A glutamate on a helix of the MPN domain-containing protein sits where two kinds of surface meet: a greasy, aromatic patch on one side and more acidic residues on the other. Our starting nanobody is modelled across both.

Target: MIVLDNDVQKIIVQHAVDTYPDECCGFLYGNEDSNGRRIISLARVVKNAKDGDKGRRFEISPQDYIAAEKYAEEQQLELLGVYHSHPDHPAIPSEHDRAAAQPFFSYLIISVNNKEPGAIRSWRLNDDGQFDEENNHLITM

Starting nanobody: EVQLVESGGGLVQAGESLRLSCAASGSTDYIRRMGWYRQPPGKQREGVAAIFIFGFIDYAESVKGRFAISKANAKNTVYLQMNSLRPEDTAVYYCKVKQRRQDYWGQGTQVTVSS

The two are predicted to dock like this:
């Protein structure tokens, strides 16, 4: 289960809408409790470093991944995942998303349909290297 | 809990090479980073090289082009190949593993480079 703080949800939604029709991406930070629940308390925007078609793909540079790990240490949080947007597509991971994924990370996908925010869904790789949907709970205040 | 076993230190002459190894065992899930630090005589401990969760590598500027870090994933073992050694590389070298937010350190191995 993944739980987004209200401020995190607002950042992700705004970023995805503002970046449409390109894919946006960023990092998710927080803590995991003793029941395996992930509380995401901080999101950070990162540059989509994809050369070419950013409307269908995103890429995060190695330098940005390393900086994100160091930032998590500074904040006394864990780097728990990545978010990205699917302009005019469902919040379901592509084969490209699966091939680039790591087993530890939560992968949050927000759809944006004709500039309007849509579904937010979260995914994790299982032991067979396939995505299973991770239940999410959006904190609304 | 992670246990670390280091090896490979010693005395060499300037220009020679050494290879350090560090094997991680025990509960090795969620290892985020494996790498090497060193403490020169009379100085503070400093980072040397690390491998991060996606296999990305970071080197200290002073060792770029001379040192190479690598990982044998099946063995949870990290290696530090140290080429073109200089007297200023003399230090106690420590393996470090970060599991989740917890750091584990090796016992240290002495590397001495004579002129």
């Amino acid at each position: 289960m993944i739980v987004l703080d209200n401020d995190v949800q607002k950042i992700i939604v705004q970023h995805a809408v503002d970046t449409y029709p390109d894919e946006c991406c960023g990092f998710l930070y927080g803590n995991e409790d003793s029941n395996g629940r992930r509380i995401i308390s901080l999101a950070r925007v990162v540059k989509n470093a994809k050369d070419g078609d950013k409307g269908r793909r995103f890429e995060i540079s190695p330098q940005d991944y390393i900086a994100a790990e160091k930032y998590a240490e500074e904040q006394q949080l864990e780097l728990l995942g990545v978010y990205h947007s699917h302009p005019d597509h469902p919040a379901i991971p592509s084969e490209h998303d699966r091939a680039a994924a790591q087993p530890f990370f939560s992968y949050l996908i927000i759809s944006v349909n004709n500039k309007e925010p849509g579904a937010i869904r979260s995914w994790r790789l299982n032991d067979d290297g396939q995505f299973d949907e991770e239940n999410n709970h959006l904190i609304t205040m | 809990e992670v246990q670390l076993v280091e090896s490979g230190g010693g005395l060499v002459q300037a220009g020679e090479s050494l290879r350090l190894s560090c094997a991680a065992s025990g509960s090795t899930d969620y290892i985020r980073r494996m790498g090497w630090y060193r403490q020169p005589p009379g100085k503070q401990r400093e980072g040397v090289a690390a491998i991060f969760i996606f296999g990305f590598i970071d080197y200290a500027e002073s060792v770029k082009g001379r040192f190479a870090i690598s990982k044998a994933n099946a063995k949870n073992t990290v290696y530090l190949q140290m080429n073109s050694l200089r007297p200023e590389d003399t230090a106690v070298y420590y393996c470090k593993v970060k599991q989740r937010r917890q750091d584990y350190w090796g016992q240290g191995t002495q590397v001495t480079v004579s002129s």

That glutamate is the target's E69. The nanobody's CDR2 loop covers the greasy patch, while CDR1 and CDR3 bring positive charges to the acids. Every structure and outcome here is a computer prediction, not a measurement. Mutations are always in the nanobody, numbered sequentially rather than by an antibody scheme.

## Round 1: position 52

Problem: How does F to L at position 52 bind compared with the starting design?

Solution: Far more weakly, the prediction says. F52, in CDR2, rests against the target's I66 and E69, and with leucine no reliable complex emerges. Greasiness alone seems insufficient without the broad ring. F52 stays.

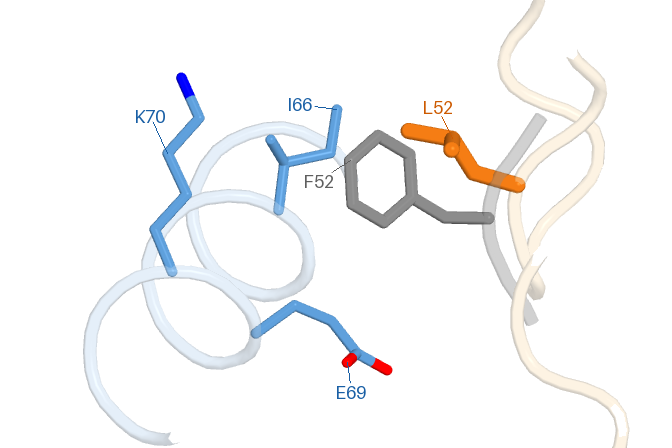
F to L at position 52 near target I66, E69 and K70, with the old side chain gray, the new one orange and target residues blue. Only one of the repeated predictions is pictured each time, with dashes for its possible hydrogen bonds; the text follows the consensus of the predictions, so the two can differ.

## Round 2: positions 32 and 53

Problem: Do R to H at position 32 and I to M at position 53 give a firmer hold?

Solution: Yes, the predicted hold is firmer. In CDR1, H32 gives up arginine's salt bridges to target E69 and E78 but still touches target F104. In CDR2, flexible M53 reaches beyond target F105 to Q102 and E69, hydrogen bonding to E69 through its backbone. Either mutation could be responsible, and both are kept.

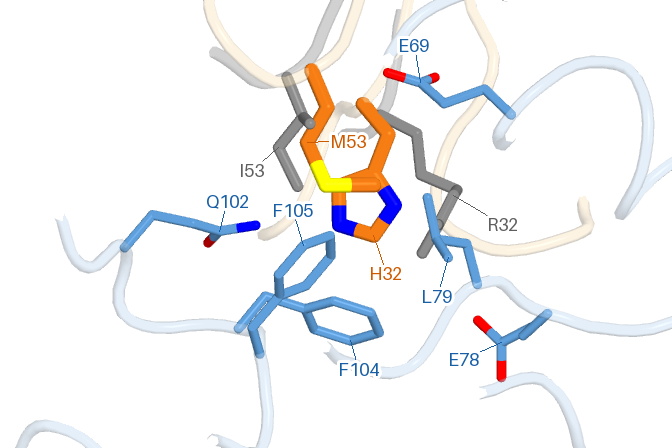
R to H at position 32 and I to M at position 53, near target E69, E78 and F104.

## Round 3: position 29

Problem: Does D to F at position 29 damage the interface?

Solution: Yes, predicted binding suffers. Neither side chain at this CDR1 position touches the target consistently, so contacts don't explain the loss. D29 stays.

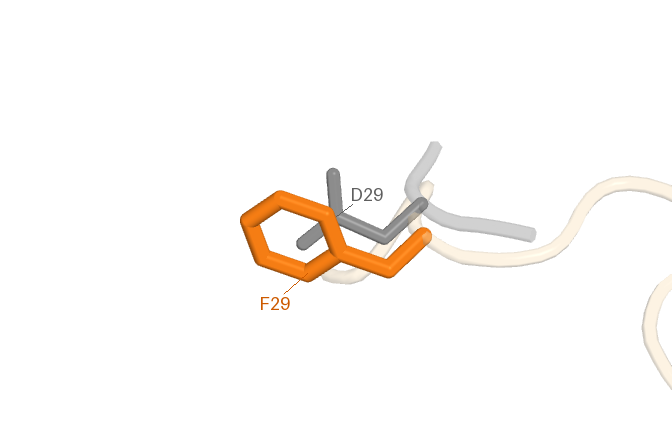
D to F at position 29, with no target residue near enough to draw.

## Round 4: positions 52, 98 and 101

Problem: With F to Y at position 52, K to Y at position 98 and R to I at position 101, would binding stay the same?

Solution: No, it is predicted to increase. Y52 keeps a ring on the target helix. In CDR3, Y98 trades a salt bridge with target E73 for packing against it, plus a hydrogen bond to the target's L77 backbone. I101 replaces arginine's hydrogen bonds with packing along target N31 and Q76 to E78. The nanobody's H32 also gains hydrogen bonds to E69 and E78.

Close fit may matter more here than extra positive charge. All three mutations carry forward, with no way to divide the credit.

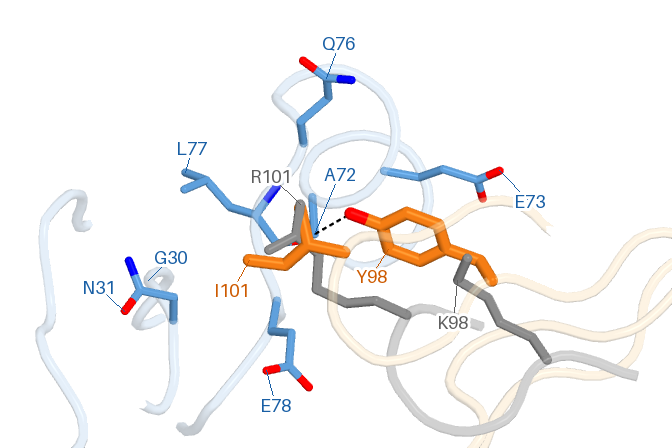
R to I at position 101 and K to Y at position 98, near target E73, Q76 and L77.

## Round 5: position 30

Problem: How does Y to N at position 30 compare with the best design so far?

Solution: It is predicted to bind more tightly. Tyrosine simply leans on target F104. Asparagine keeps that contact, and its amide donates a hydrogen bond to target E78, a plausible source of the gain. The nanobody's R100 also finds the backbone of target E32. N30 is kept.

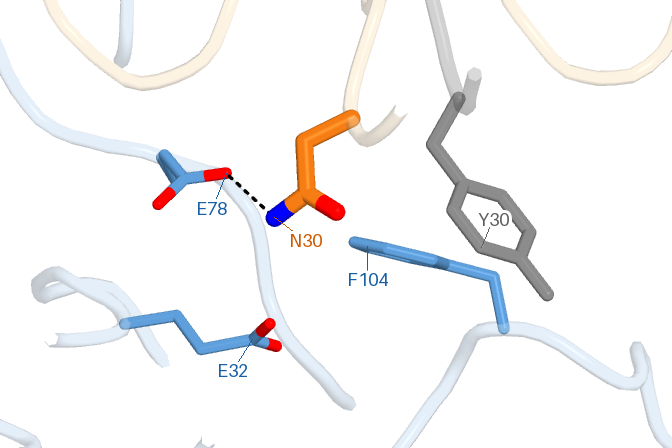
Y to N at position 30, near target E32, E78 and F104.

## Round 6: position 100

Problem: Does R to S at position 100 leave the target more firmly bound?

Solution: No, far less firmly in the model, which cannot place the nanobody convincingly. R100 pairs with target E32, hydrogen bonds to its backbone and lies against target E78. Serine presumably lacks the reach and charge for this acidic corner. R100 stays.

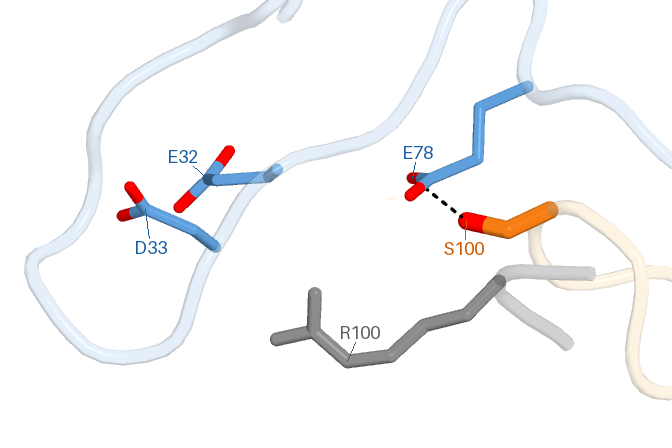
R to S at position 100, near target E32, D33 and E78.

## Round 7: positions 32, 52 and 98

Problem: Do H to R at position 32, Y to N at position 52 and Y to D at position 98 harm the interface?

Solution: Yes, predicted binding suffers badly, and no dependable pose remains. The mutations remove the histidine bonded to target E69 and E78 and the rings against the target helix, while aspartate may repel target E73. Any could contribute, and none is kept.

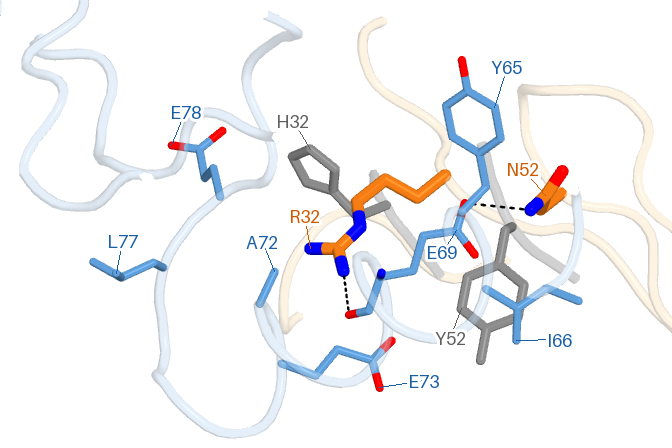
H to R at position 32 and Y to N at position 52, near target I66, E69 and E78.

## Round 8: positions 33, 52 and 100

Problem: Would binding be unchanged by R to T at position 33, Y to D at position 52 and R to D at position 100?

Solution: No, it is predicted to fall sharply, leaving the docking uncertain. The arginines had paired with target E73 and E32, and the new aspartates would probably face an already acidic surface. The set is discarded.

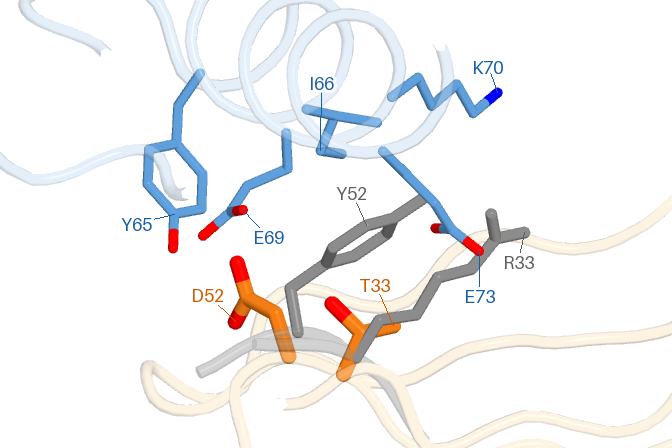
Y to D at position 52 and R to T at position 33, overlaid on the earlier pose near target E69, K70 and E73.

## Round 9: positions 54 and 58

Problem: How does the nanobody fare with F to W at position 54 and D to Q at position 58?

Solution: Predicted binding is far weaker, with no trustworthy arrangement. Tryptophan may be too bulky where F54 nestles against target Q102, F104 and F105, and glutamine cannot reproduce D58's salt bridge to target K70. Both are dropped.

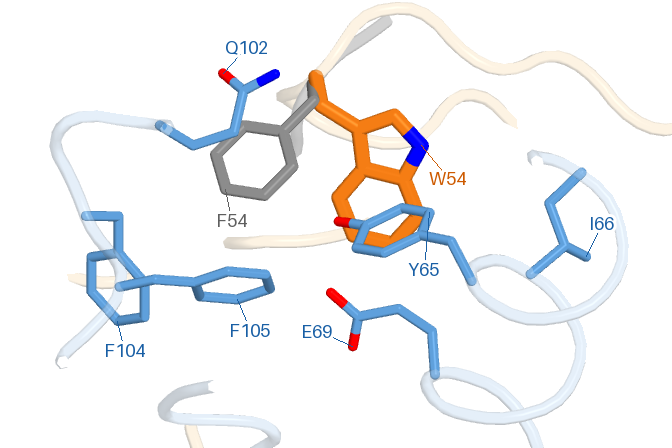
F to W at position 54, overlaid on the earlier pose near target Q102, F104 and F105.

## Round 10: positions 54, 98 and 103

Problem: Do F to Y at position 54, Y to Q at position 98 and D to F at position 103 tighten the grip?

Solution: No, the modelled grip is much looser. Y54 hydrogen bonds to target E69 but leaves F104. Q98 loses tyrosine's contacts with target E73 and L77, and only grazes E69. F103 replaces a negative charge near E73 with packing, which sounds helpful but doesn't rescue the set. None is kept.

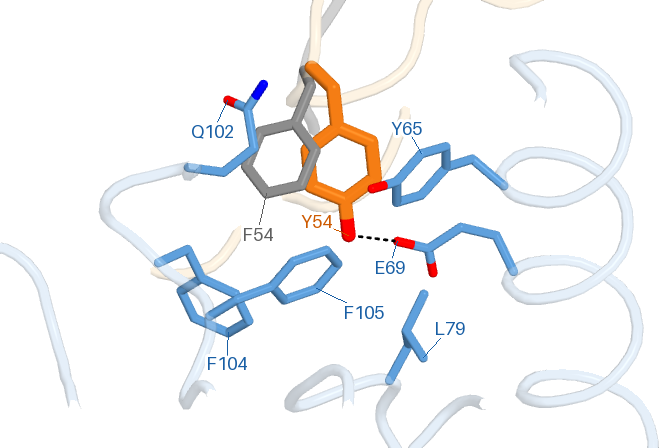
F to Y at position 54, near target E69, Q102, F104 and F105.

## Round 11: positions 32 and 53

Problem: Do H to R at position 32 and M to V at position 53 hurt binding?

Solution: Yes, severely, according to the prediction. R32 forms a salt bridge with target E69 but loses histidine's hold on E78. The shorter V53 no longer reaches target F104. The nanobody's N30 and Y98 lose hydrogen bonds too, suggesting a wider shift. Both mutations are dropped.

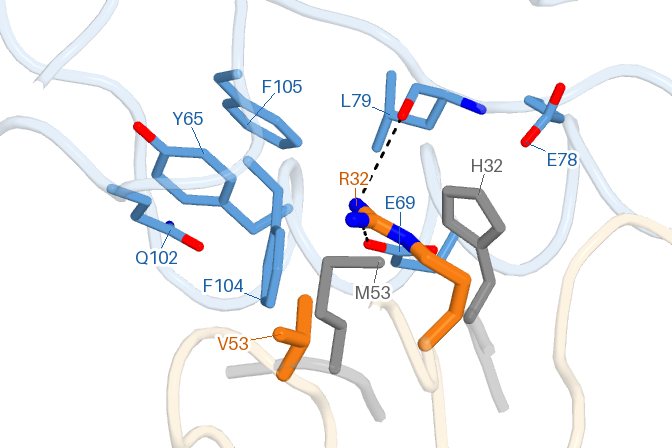
H to R at position 32 and M to V at position 53, near target E69, E78 and F104.

## Round 12: position 98

Problem: If Y to W at position 98 were the only difference, would binding stay the same?

Solution: No, a large decrease is predicted. Tryptophan hydrogen bonds to target E73 but loses tyrosine's link to the L77 backbone, and the nanobody's H32 lets go of target E78. The larger ring may nudge the loops out of place. Y98 stays.

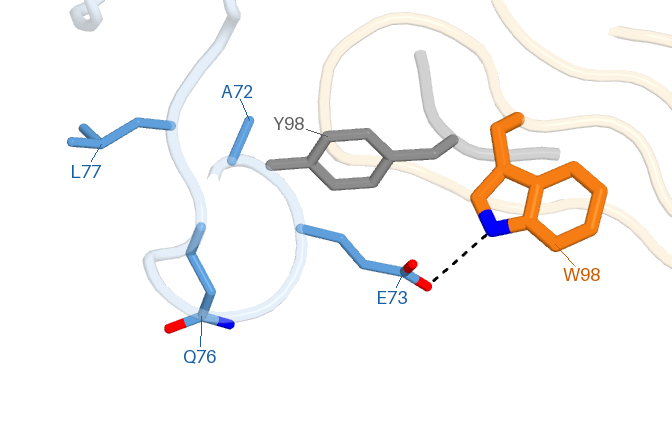
Y to W at position 98, near target E73, Q76 and L77.

## Round 13: position 54

Problem: How does F to L at position 54 compare with the best design so far?

Solution: It binds more tightly in the model. Leucine keeps target Q102 and F105 and exchanges F104 for Y65. The backbones of L54 and M53 now hydrogen bond to Y65, and the nanobody's Y52 touches it too. A smaller hydrophobic side chain apparently lets CDR2 settle closer. L54 is kept.

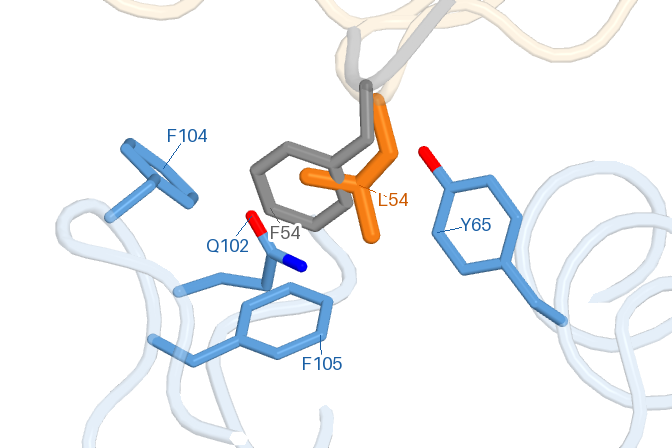
F to L at position 54, near target Y65, Q102, F104 and F105.

## Round 14: position 52

Problem: Does Y to E at position 52 secure the target more firmly?

Solution: No, predicted binding is far weaker, and the model settles on no credible complex. Y52 spans target Y65, I66, E69 and K70. Glutamate brings a like charge near E69 and, as with every other unsuccessful substitute here, lacks the ring that probably matters. Y52 stays.

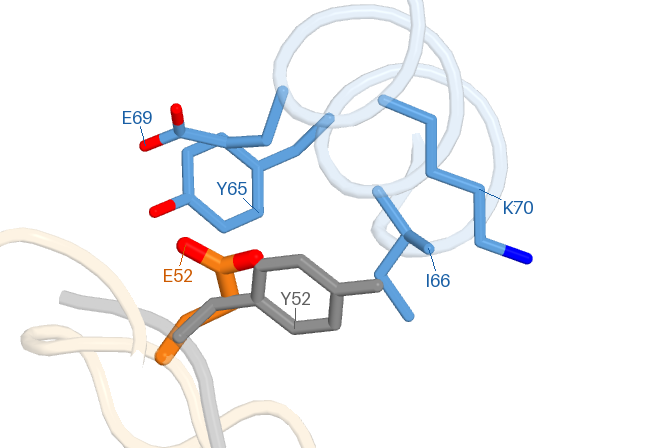
Y to E at position 52, overlaid on the earlier pose near target Y65, I66, E69 and K70.

## Round 15: position 33

Problem: Does R to V at position 33 weaken the interface?

Solution: No, predicted binding roughly holds. Valine only brushes target E73, so arginine's salt bridge there seems dispensable, perhaps because the nanobody's K96 can also pair with E73. With no clear gain, R33 stays.

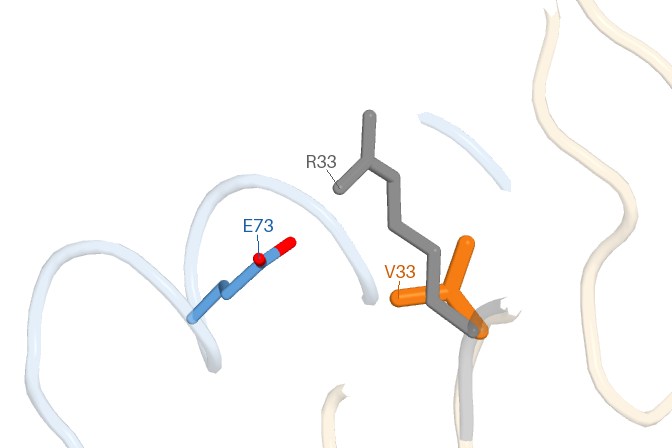
R to V at position 33, beside target E73.

## Round 16: position 32

Problem: Would H to R at position 32, by itself, leave binding unchanged?

Solution: No, it is expected to drop steeply. Arginine makes a salt bridge with target E69 and bonds to the L79 backbone, but no longer links E69 with E78. The nanobody's N30 loses E78 too, and its Y52 slips off target Y65 and K70. Compact histidine seems to fit better despite arginine's complementary charge, so H32 stays.

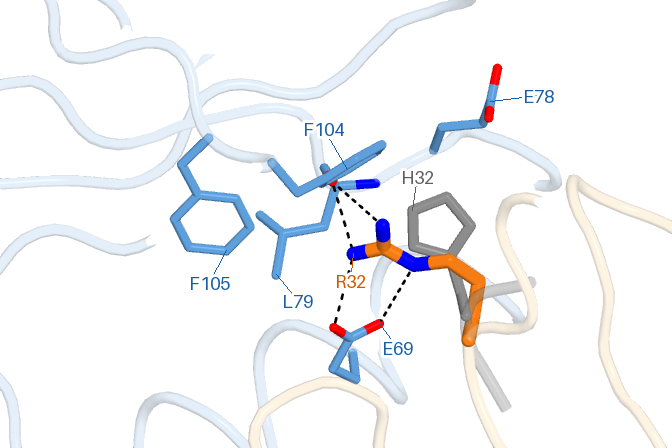
H to R at position 32, near target E69, E78, L79 and F104.

## Round 17: positions 56, 58 and 100

Problem: How does a variant with F to L at position 56, D to Q at position 58 and R to N at position 100 bind?

Solution: Far more weakly, by prediction. L56 keeps target P62 and I66 but loses Y65. Q58 turns the salt bridge with target K70 into a hydrogen bond, and N100 falls away from target E32 and E78. The blame can't be divided, and all three are dropped.

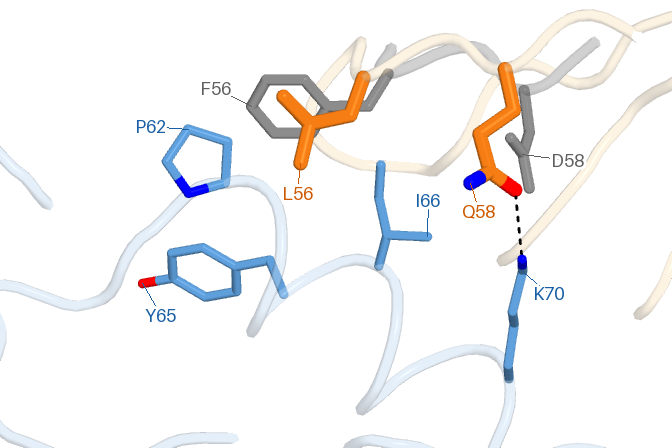
F to L at position 56 and D to Q at position 58, near target P62, Y65, I66 and K70.

## What this target wants

The best design overall comes from round 13, with a confidently modelled interface and far better predicted binding than the start.

Final nanobody: EVQLVESGGGLVQAGESLRLSCAASGSTDNIHRMGWYRQPPGKQREGVAAIYMLGFIDYAESVKGRFAISKANAKNTVYLQMNSLRPEDTAVYYCKVYQRIQDYWGQGTQVTVSS

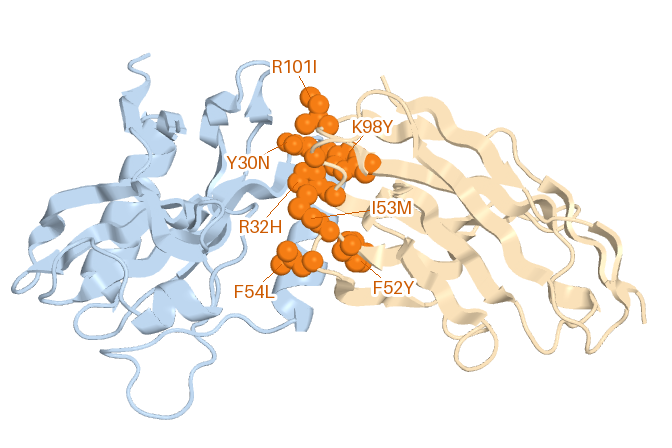
The final complex, with the target pale blue, the nanobody pale orange and side chains that differ from the start as orange spheres.

On the greasy patch, the predictions favor an aromatic ring at nanobody position 52 against the target helix, and a modestly sized leucine at 54 between target Y65 and F105. M53, F56 and D58 complete this side, though they are only ever changed alongside other residues.

On the acidic side, they favor well-placed hydrogen bonds: asparagine at 30 for target E78, histidine at 32 linking E69 and E78, and tyrosine at 98 reaching the L77 backbone. Position 100 appears to need arginine's length and charge near target E32, with I101 packing alongside, while position 33 tolerates valine.

The predictions argue against removing the ring at 52, shortening 100, or placing tryptophan at 98 or phenylalanine at 29. They also discourage arginine at 32: even on an acidic target, a salt bridge can cost more in fit than it returns.